Design review of a minibinder for a Paenibacillus transcriptional regulator

The target is a helix-turn-helix transcriptional regulator from Paenibacillus.

Target sequence: MPLIPTPILSLDYRTTKPIHSSFHTHFGYEVYMFHSGRCEYLLGQEQLQLVPGDIIIMNGMARHGPIPDRREAYVRTTMLFDPCEAEAWCKPLCDFDVLQPFRALRNKHLRLQDEQRAEAEELLFRLHRFYEVEGKVAQIRLRTALLDLFLFLYEQCESTFGTGQQDSSKPIVWAERIVEYVETHLHEDDLSLDDMEARLHASKYHLIKSFKQVTGLTIFEYVTRRRISQAKMLLLTFPDVTVTHIGLQAGFKDASHFSRTFKSLVGMTPNEYRRKAKI

Starting binder sequence: MRRKFRFLLGISEEVAEEFFKSLERILKKGDLSRRKKNQILNTFRMFFGPLAEEIISEYSSSKADNISDEDLMKIYKELKEAAEEAFRRR

The predicted pose of the binder on its target:
Amino acid sequence: MPLIPTPILSLDYRTTKPIHSSFHTHFGYEVYMFHSGRCEYLLGQEQLQLVPGDIIIMNGMARHGPIPDRREAYVRTTMLFDPCEAEAWCKPLCDFDVLQPFRALRNKHLRLQDEQRAEAEELLFRLHRFYEVEGKVAQIRLRTALLDLFLFLYEQCESTFGTGQQDSSKPIVWAERIVEYVETHLHEDDLSLDDMEARLHASKYHLIKSFKQVTGLTIFEYVTRRRISQAKMLLLTFPDVTVTHIGLQAGFKDASHFSRTFKSLVGMTPNEYRRKAKI
Amino acid sequence: MRRKFRFLLGISEEVAEEFFKSLERILKKGDLSRRKKNQILNTFRMFFGPLAEEIISEYSSSKADNISDEDLMKIYKELKEAAEEAFRRR
């Protein structure tokens, strides 16, 4: 009988490796802990000065990432995991949504006191000890350490879920399904509320309401931001592809609409953006 | 139907060929910076979805992502062949 695979996609414990620039359009959730160095962190529209022991939890729906000062060694721990596998794994032990902090808060910065910081560091060390260690006992110890980490994060976030009222898991569930649909159809010019309605078996009104409740954005505001983010990457990667074709690949049907939208969200035209990045 | 090749499902063959030609010129020129290599790998993930990660993982023996120019070209060729095969089946 096959063992249930670990939901951990990657774990870099107290790493000093250079930062990989990657699109923050992944389906995994992330736990990040800053250990030492000098680093600012982009979290949505905020820019945070990190302090050793800071934790950031992320569900990948918004732009995020570190901006370290290269004059100092930048030490952090990052864990990326599959939320569907993690939920299935935790379900026999928990009768509540242990991943609620990631779903409800989206991207959350936690500044821990010394006692909680020490606990978080111990939990991450236990994950490190058992990550990629073979054997039934090691696999179970990895899973208990992971569950304990989720419970710890839940405790740190519980007071912020909803002042006096538990948030319904239905809106967050719908938002995640909408994100999954958007990410798989982002390149297509026929991405539509009608198709979402058919595939997700929910009315347009319900989809729009649920998504805005969770994310603060309309579905098409989210789609547009995602398409512009991909267009930025394509412009840098392909200097000899026309702006029109970049826009088509990013999911825009009309080059003038693409250019206007890009300028509105980015602050410069696609050609200006590509030209500046060459320098 | 499973959507393994977003790139081919979302745009015309002519536009896709322009991107492949551009990518081939970049890879053949070589002397790729680490930043450019990461941009190319992210493009593979965008264009080819889960297939890209499967093939990329075969060439990454560590999580350092310091794939050689030569390995990057091999990854590209494998992805292009898989995409062309999938497109013809449709």

Every structure here is computed, and every judgment of binding comes from a prediction about the interface, not from a measurement.

The first mutant combines Phe47Arg with Lys63Glu and is predicted to be deleterious. Phe47, on the binder's second helix, lies against target Leu234, Phe238 and Gln249, while Lys63 is a loop residue with no consistent contact. The mutant cannot be placed reliably on the target. Putting a charge against a largely nonpolar patch is the likelier cause, and the starting sequence remains the working design.

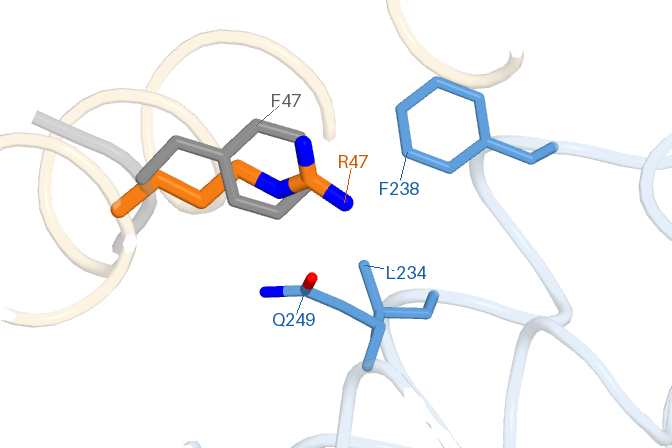
Phe47Arg is overlaid on the earlier pose, with the old side chain gray, the new one orange, and target Leu234, Phe238 and Gln249 blue. The close-ups each come from a single predicted structure, whose polar contacts are dashed; the text goes by what most predictions agree on, which may be fewer bonds.

Ser12Lys with Phe19Tyr is predicted to be strongly beneficial. Loop residue Ser12 had no lasting contact, whereas lysine forms a salt bridge with target Asp189 and hydrogen bonds with Gln249 and the Leu248 backbone. On the first helix, Tyr19 keeps the ring's contacts with target Phe238, Val241, Ile246 and Gln249, and adds a hydrogen bond to the His245 backbone. The binder settles differently, bringing its Gly10 backbone to target Gln249 and its Val15 to Leu248, while a few other contacts lapse. Either new side chain could account for the gain, and both enter the working design.

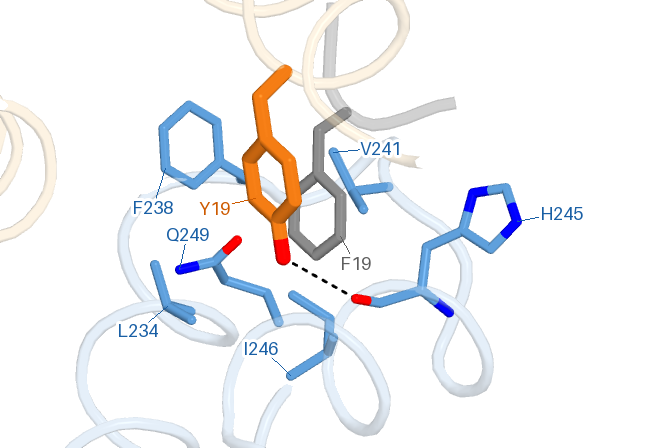
Phe19Tyr is shown among target Leu234, Phe238, Val241, His245, Ile246 and Gln249.

Adding Gly10His and Asn38Asp is predicted to be beneficial. Histidine preserves the loop's backbone hydrogen bond to target Gln249 and lays a ring against His187, which probably matters more than position 38, where neither residue engages the target. Binder Lys12 gives up its links to Asp189 and the Leu248 backbone, so that salt bridge appears dispensable. Both replacements are kept.

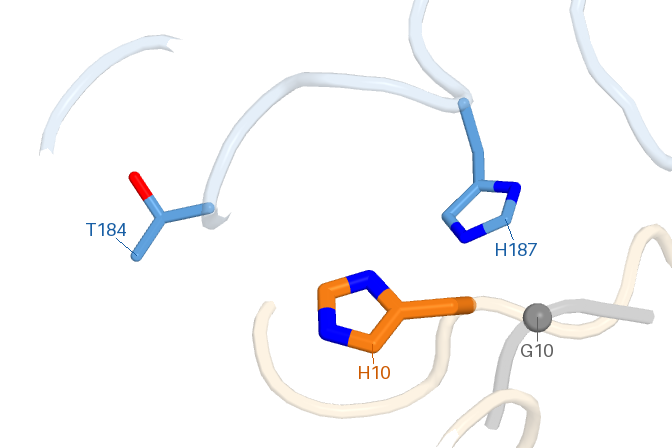
Gly10His is shown beside target Thr184 and His187.

For Lys12Ile with Leu23Met, the prediction is strongly deleterious. In the working design, Lys12 hydrogen bonds to the target's His187 backbone and stretches along Leu248 and Gln249, while Leu23 on the first helix meets Phe238. No dependable complex emerges for the mutant. Isoleucine lacks lysine's reach and polar tip, a plausible reason, though this pair alone cannot assign the blame.

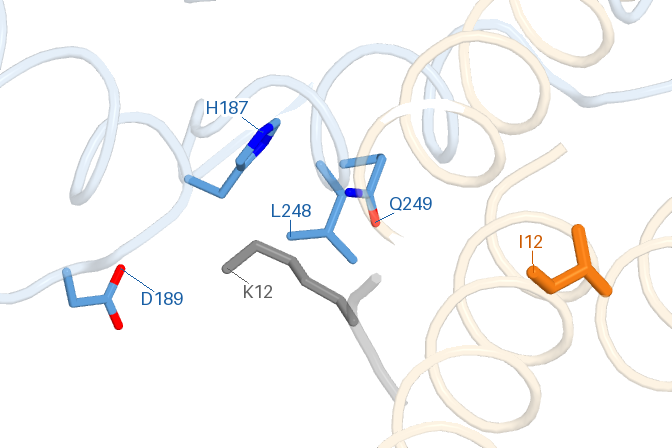
Lys12Ile is overlaid on the earlier pose near target His187, Asp189, Leu248 and Gln249.

The pairing of Glu18Leu and Arg34Trp is predicted to be deleterious. Glu18, on the first helix, rests against target Val241 and hydrogen bonds with His245 and the Thr242 backbone. Leucine retains only a nonpolar contact with His245. On the second helix, Trp34 trades a faint contact with target Glu134 for one with Pro92, which seems too little to repay the lost hydrogen bonds.

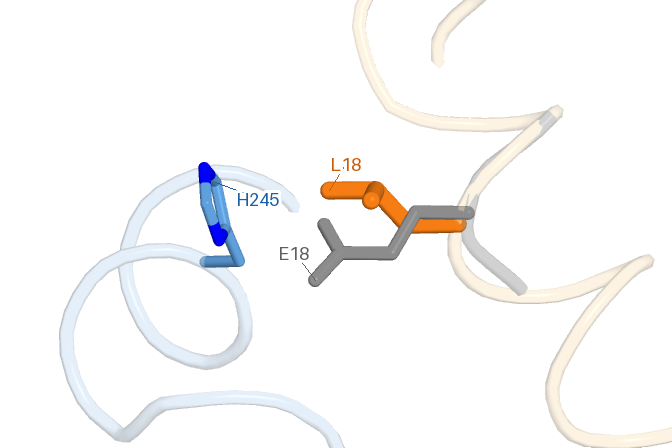
Glu18Leu is shown by target His245, with the old binder overlaid on the new pose.

Ile11Asp with Lys37Gly is predicted to be highly deleterious. Ile11 only grazes target Gln249, Lys37 has no regular partner, and neither new residue makes contact. The losses fall on the neighbors: binder His10 leaves target His187, and Lys12 loses its Leu248 contact and its backbone bond to Gln249. Ile11 may help shape this loop, although glycine could also weaken the second helix.

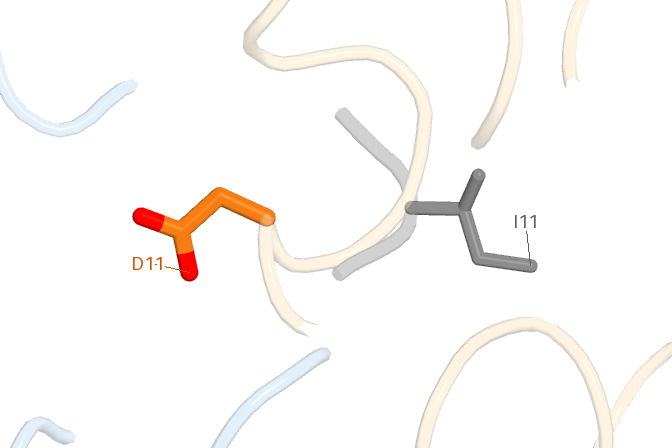
Ile11Asp is shown with the old binder overlaid on the new pose and no target residue near enough to draw.

A strongly deleterious prediction follows from Arg25Leu, Lys36Met and Lys63Gln together. Arg25, on the first helix, forms a salt bridge with target Asp240, and Lys36, on the second, hydrogen bonds to the Thr237 backbone. Lys63 has no settled contact. The mutant finds no convincing position, perhaps because leucine and methionine side chains cannot supply such polar links.

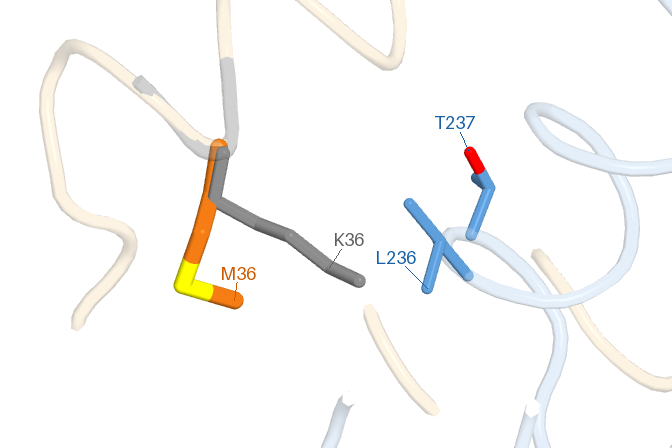
Lys36Met is overlaid on the earlier pose next to target Leu236 and Thr237.

Lys12Asn combined with Ser22Leu is predicted to be severely deleterious, and the binder's placement becomes uncertain. Asparagine is polar but probably too short to copy lysine's path past target Leu248 and Gln249 to the His187 backbone. Ser22, on the first helix, lightly brushes target Phe238, Asp240 and Val241, so leucine might also crowd that spot.

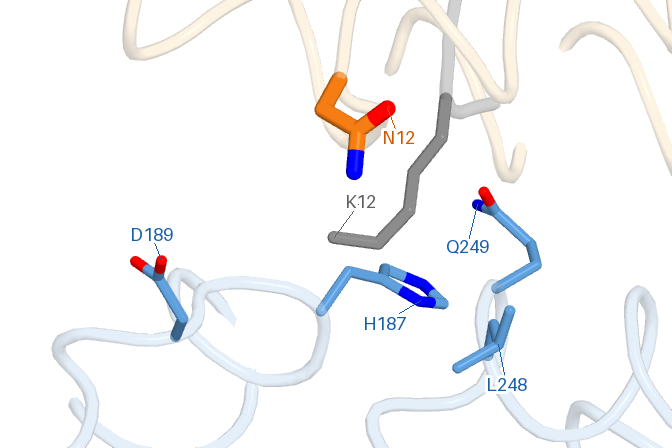
Lys12Asn is shown near target His187, Asp189, Leu248 and Gln249.

The mutant carrying Ile11Asn and Lys63Trp is predicted to be strongly deleterious. Trp63 picks up contacts with target Leu3 and Arg143 where lysine had none, but Asn11 loses the light touch on Gln249. Binder His10 and Lys12 shed the same contacts as with Asp11. Seeing this with a different accompanying replacement suggests that the loop depends on isoleucine's nonpolar bulk, and not merely on avoiding a charge.

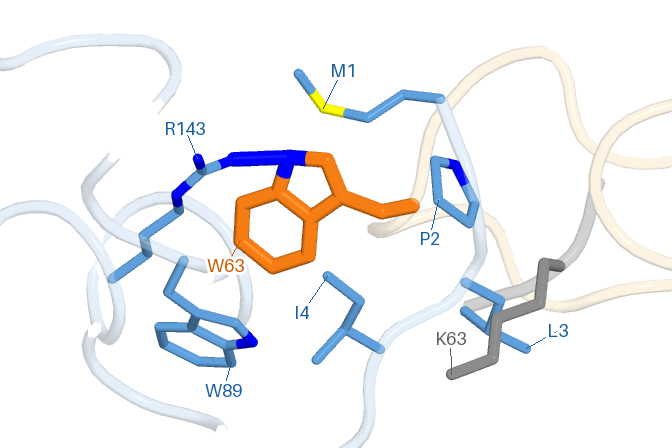
Lys63Trp is shown near target Leu3, Trp89 and Arg143, with the old binder overlaid on the new pose.

With Lys12Phe and Asp65Tyr, the predicted effect is heavily deleterious. Phenylalanine offers bulk but cannot reproduce the lysine side chain's hydrogen bonding near target His187. Loop residue Asp65 only skims target Leu3 and Lys136. The mutant has no trustworthy arrangement on the target, so what either ring would touch is unknown.

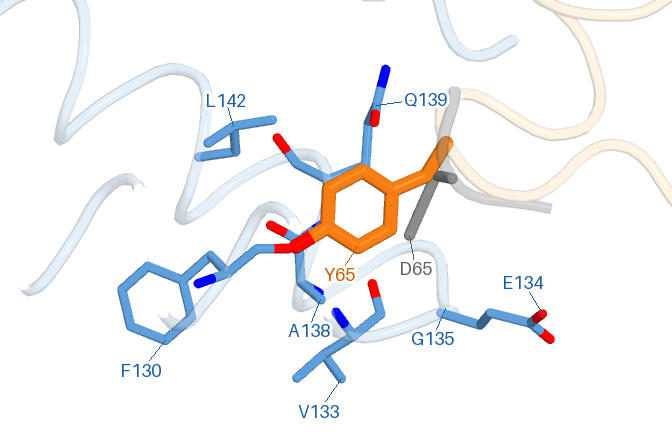
Asp65Tyr is overlaid on the earlier pose near target Phe130, Glu134, Gln139 and Leu142.

Glu18Ile, Arg34Lys and Phe47Leu together are predicted to be strongly deleterious. Ile18 stays against target Val241 and His245 but, like leucine, forfeits glutamate's hydrogen bonds. Leu47 still meets target Phe238 and Gln249 but no longer reaches Leu234, and Lys34 drops the marginal Glu134 contact. Binder Val15 gains a contact with Gln249, yet the weakening on both helices seems to outweigh it.

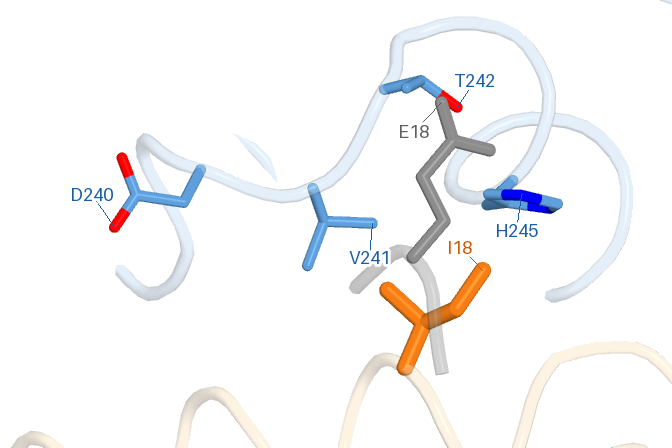
Glu18Ile is shown beside target Asp240, Val241, Thr242 and His245.

Val15Leu, Leu23Met and Gln39Leu are jointly predicted to be beneficial. On the first helix, Leu15 keeps valine's contacts with target His245 and Leu248 and extends to Gln249, while Met23 stays on Phe238. On the second, Gln39 hardly reached target Thr237, whereas leucine nestles against Leu236 and Ile279. As the binder adjusts, its Thr43 gains a hydrogen bond to Thr237, its Glu14 leaves Leu248, and its Glu18 releases the Thr242 backbone. Fuller nonpolar coverage is a reasonable explanation, and all three join the working design. Methionine's acceptability here also points to Lys12Ile as the trouble in the earlier pairing.

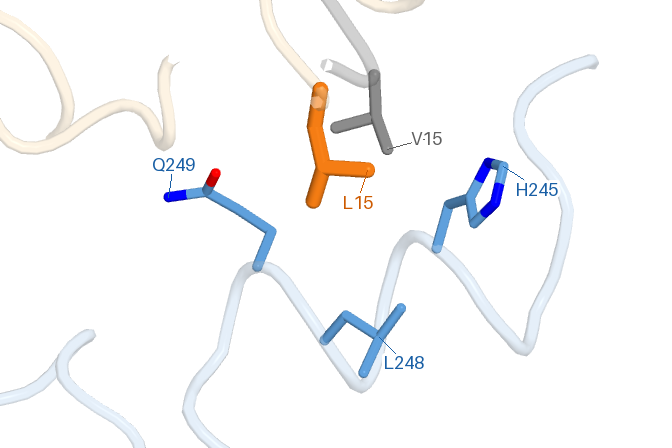
Val15Leu is shown against target His245, Leu248 and Gln249.

His10Gly with Ile11Gly is predicted to be deleterious. His10 now lies against target Thr184 and His187 and bonds to Gln249 through its backbone, while Ile11 just brushes Gln249. The glycines hold none of these contacts, and binder Lys12 and Leu15 also come away from Gln249. Adjacent glycines probably leave the loop too flexible.

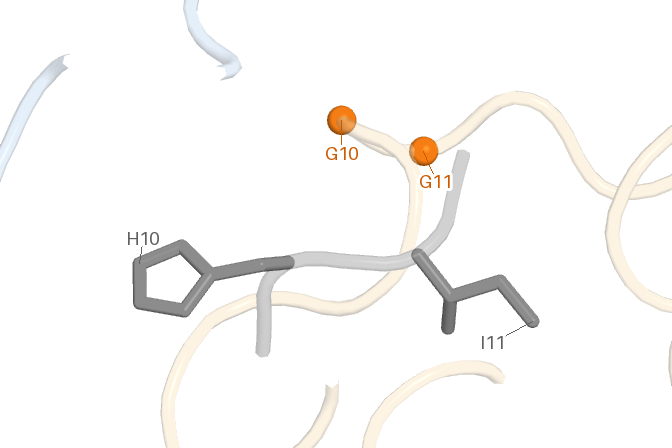
His10Gly and Ile11Gly are shown with the old binder overlaid on the new pose and no target residue within drawing range.

A large deleterious effect is predicted for Lys12Gln with Arg25Ala. Gln12 maintains the Gln249 contacts but hydrogen bonds to the backbone of target Leu248 instead of His187. Ala25 loses the salt bridge to target Asp240 and gains nothing. Since glutamine preserves part of lysine's role, the missing salt bridge may carry much of the cost, though the two are not separated.

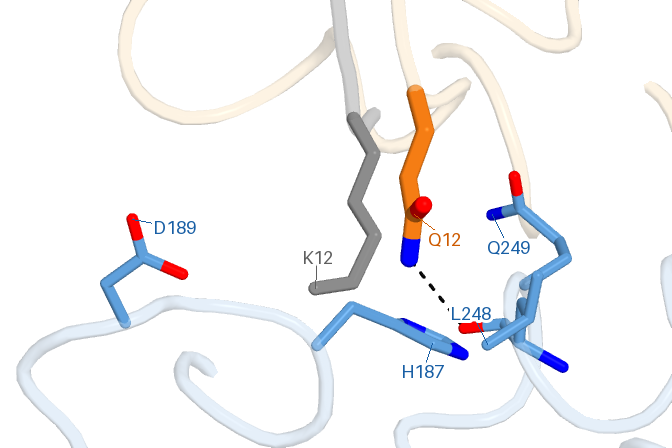
Lys12Gln is shown near target His187, Asp189, Leu248 and Gln249.

His10Asn and Ile40Thr together are predicted to be strongly deleterious. Asn10 retains the His187 contact and the backbone bond to Gln249 but lets go of target Thr184. On the second helix, Thr40 loses isoleucine's slight contact with target Thr237. These small changes do not explain so large a drop.

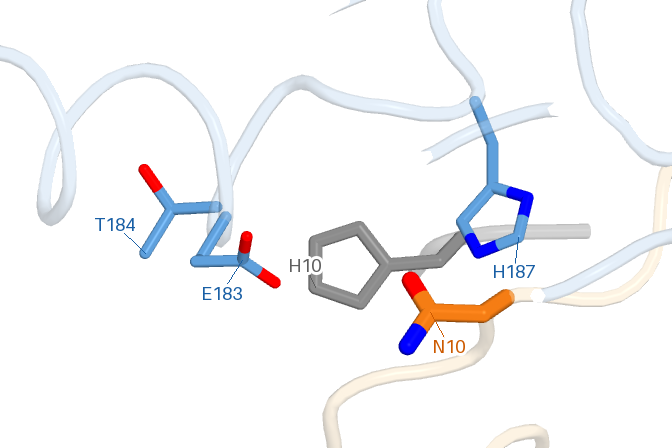
His10Asn is shown beside target Glu183, Thr184 and His187.

The combination of Met23Arg, Arg34Tyr and Ile40Glu is predicted to be severely deleterious, with no credible bound arrangement. Met23 covers target Phe238, Ile40 is at the fringe of Thr237, and Arg34 now has no stable partner. Introducing charges at two nonpolar positions may disturb the interface or the binder's own fold.

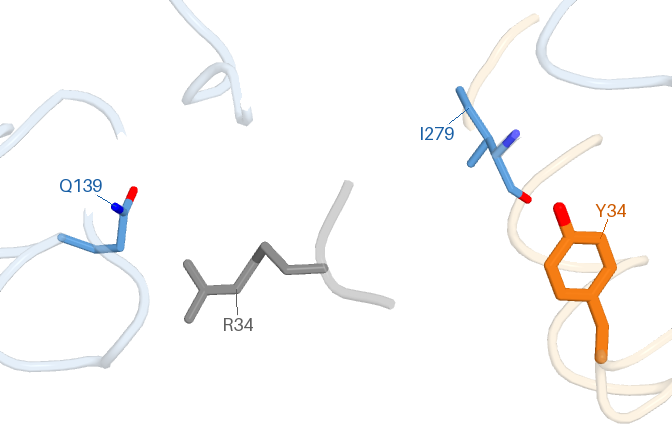
Arg34Tyr is overlaid on the earlier pose near target Gln139 and Ile279.

Ser22Asp with Met46Trp is predicted to be strongly deleterious, and the model cannot seat the mutant with confidence. In the working design, Ser22 touches target Phe238 and hydrogen bonds to Asp240, which would be expected to repel an aspartate. Met46, on the second helix, fits against target Gln230, Met233 and Leu234, where a rigid tryptophan may be too bulky. Either could suffice.

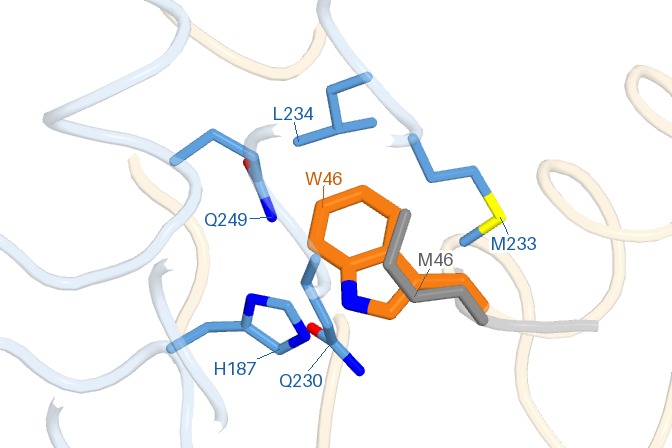
Met46Trp is overlaid on the earlier pose among target His187, Gln230, Met233, Leu234 and Gln249.

The best design overall carries Gly10His, Ser12Lys, Val15Leu, Phe19Tyr, Leu23Met, Asn38Asp and Gln39Leu. It is predicted to bind far better than the start, with a confidently modelled interface.

Final binder sequence: MRRKFRFLLHIKEELAEEYFKSMERILKKGDLSRRKKDLILNTFRMFFGPLAEEIISEYSSSKADNISDEDLMKIYKELKEAAEEAFRRR

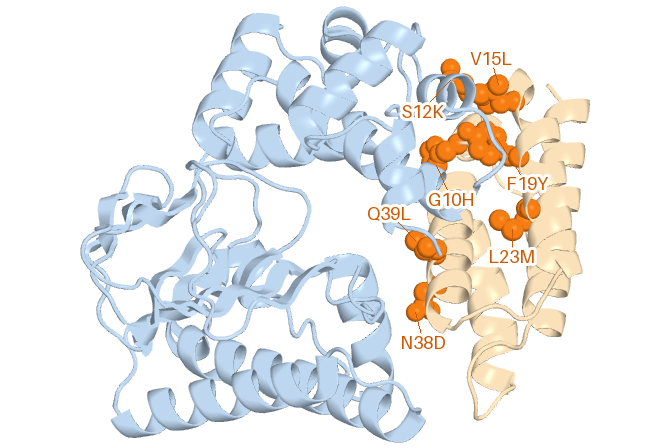
The whole final complex is shown with the target pale blue, the binder pale orange, and side chains that differ from the start as orange spheres.

The predictions favor a nonpolar center around target Phe238 and Leu234, covered by binder Tyr19, Met23, Met46 and Phe47, with the tyrosine also bonding to the His245 backbone. On the flanks they favor leucine at binder position 15, facing target His245, Leu248 and Gln249, and at 39, facing Leu236 and Ile279. In the loop, they prefer histidine at 10 against target Thr184 and His187, isoleucine at 11 as a likely support, and a long, polar-tipped lysine at 12.

Around this center, the favored binder keeps polar partners: Glu18 for target His245, a small Ser22 and a positive Arg25 for Asp240, Lys36 for the Leu236 and Thr237 backbone, and Thr43 for Thr237. The predictions argue against making positions 18, 25 or 36 nonpolar, adding charge at 23, 40 or 47, enlarging 22 or 46, and replacing the loop residues at 10 to 12. Because every mutant changes several residues, these preferences are inferred, and they are firmest at 11, 12, 18, 25 and 47, where different replacements point the same way.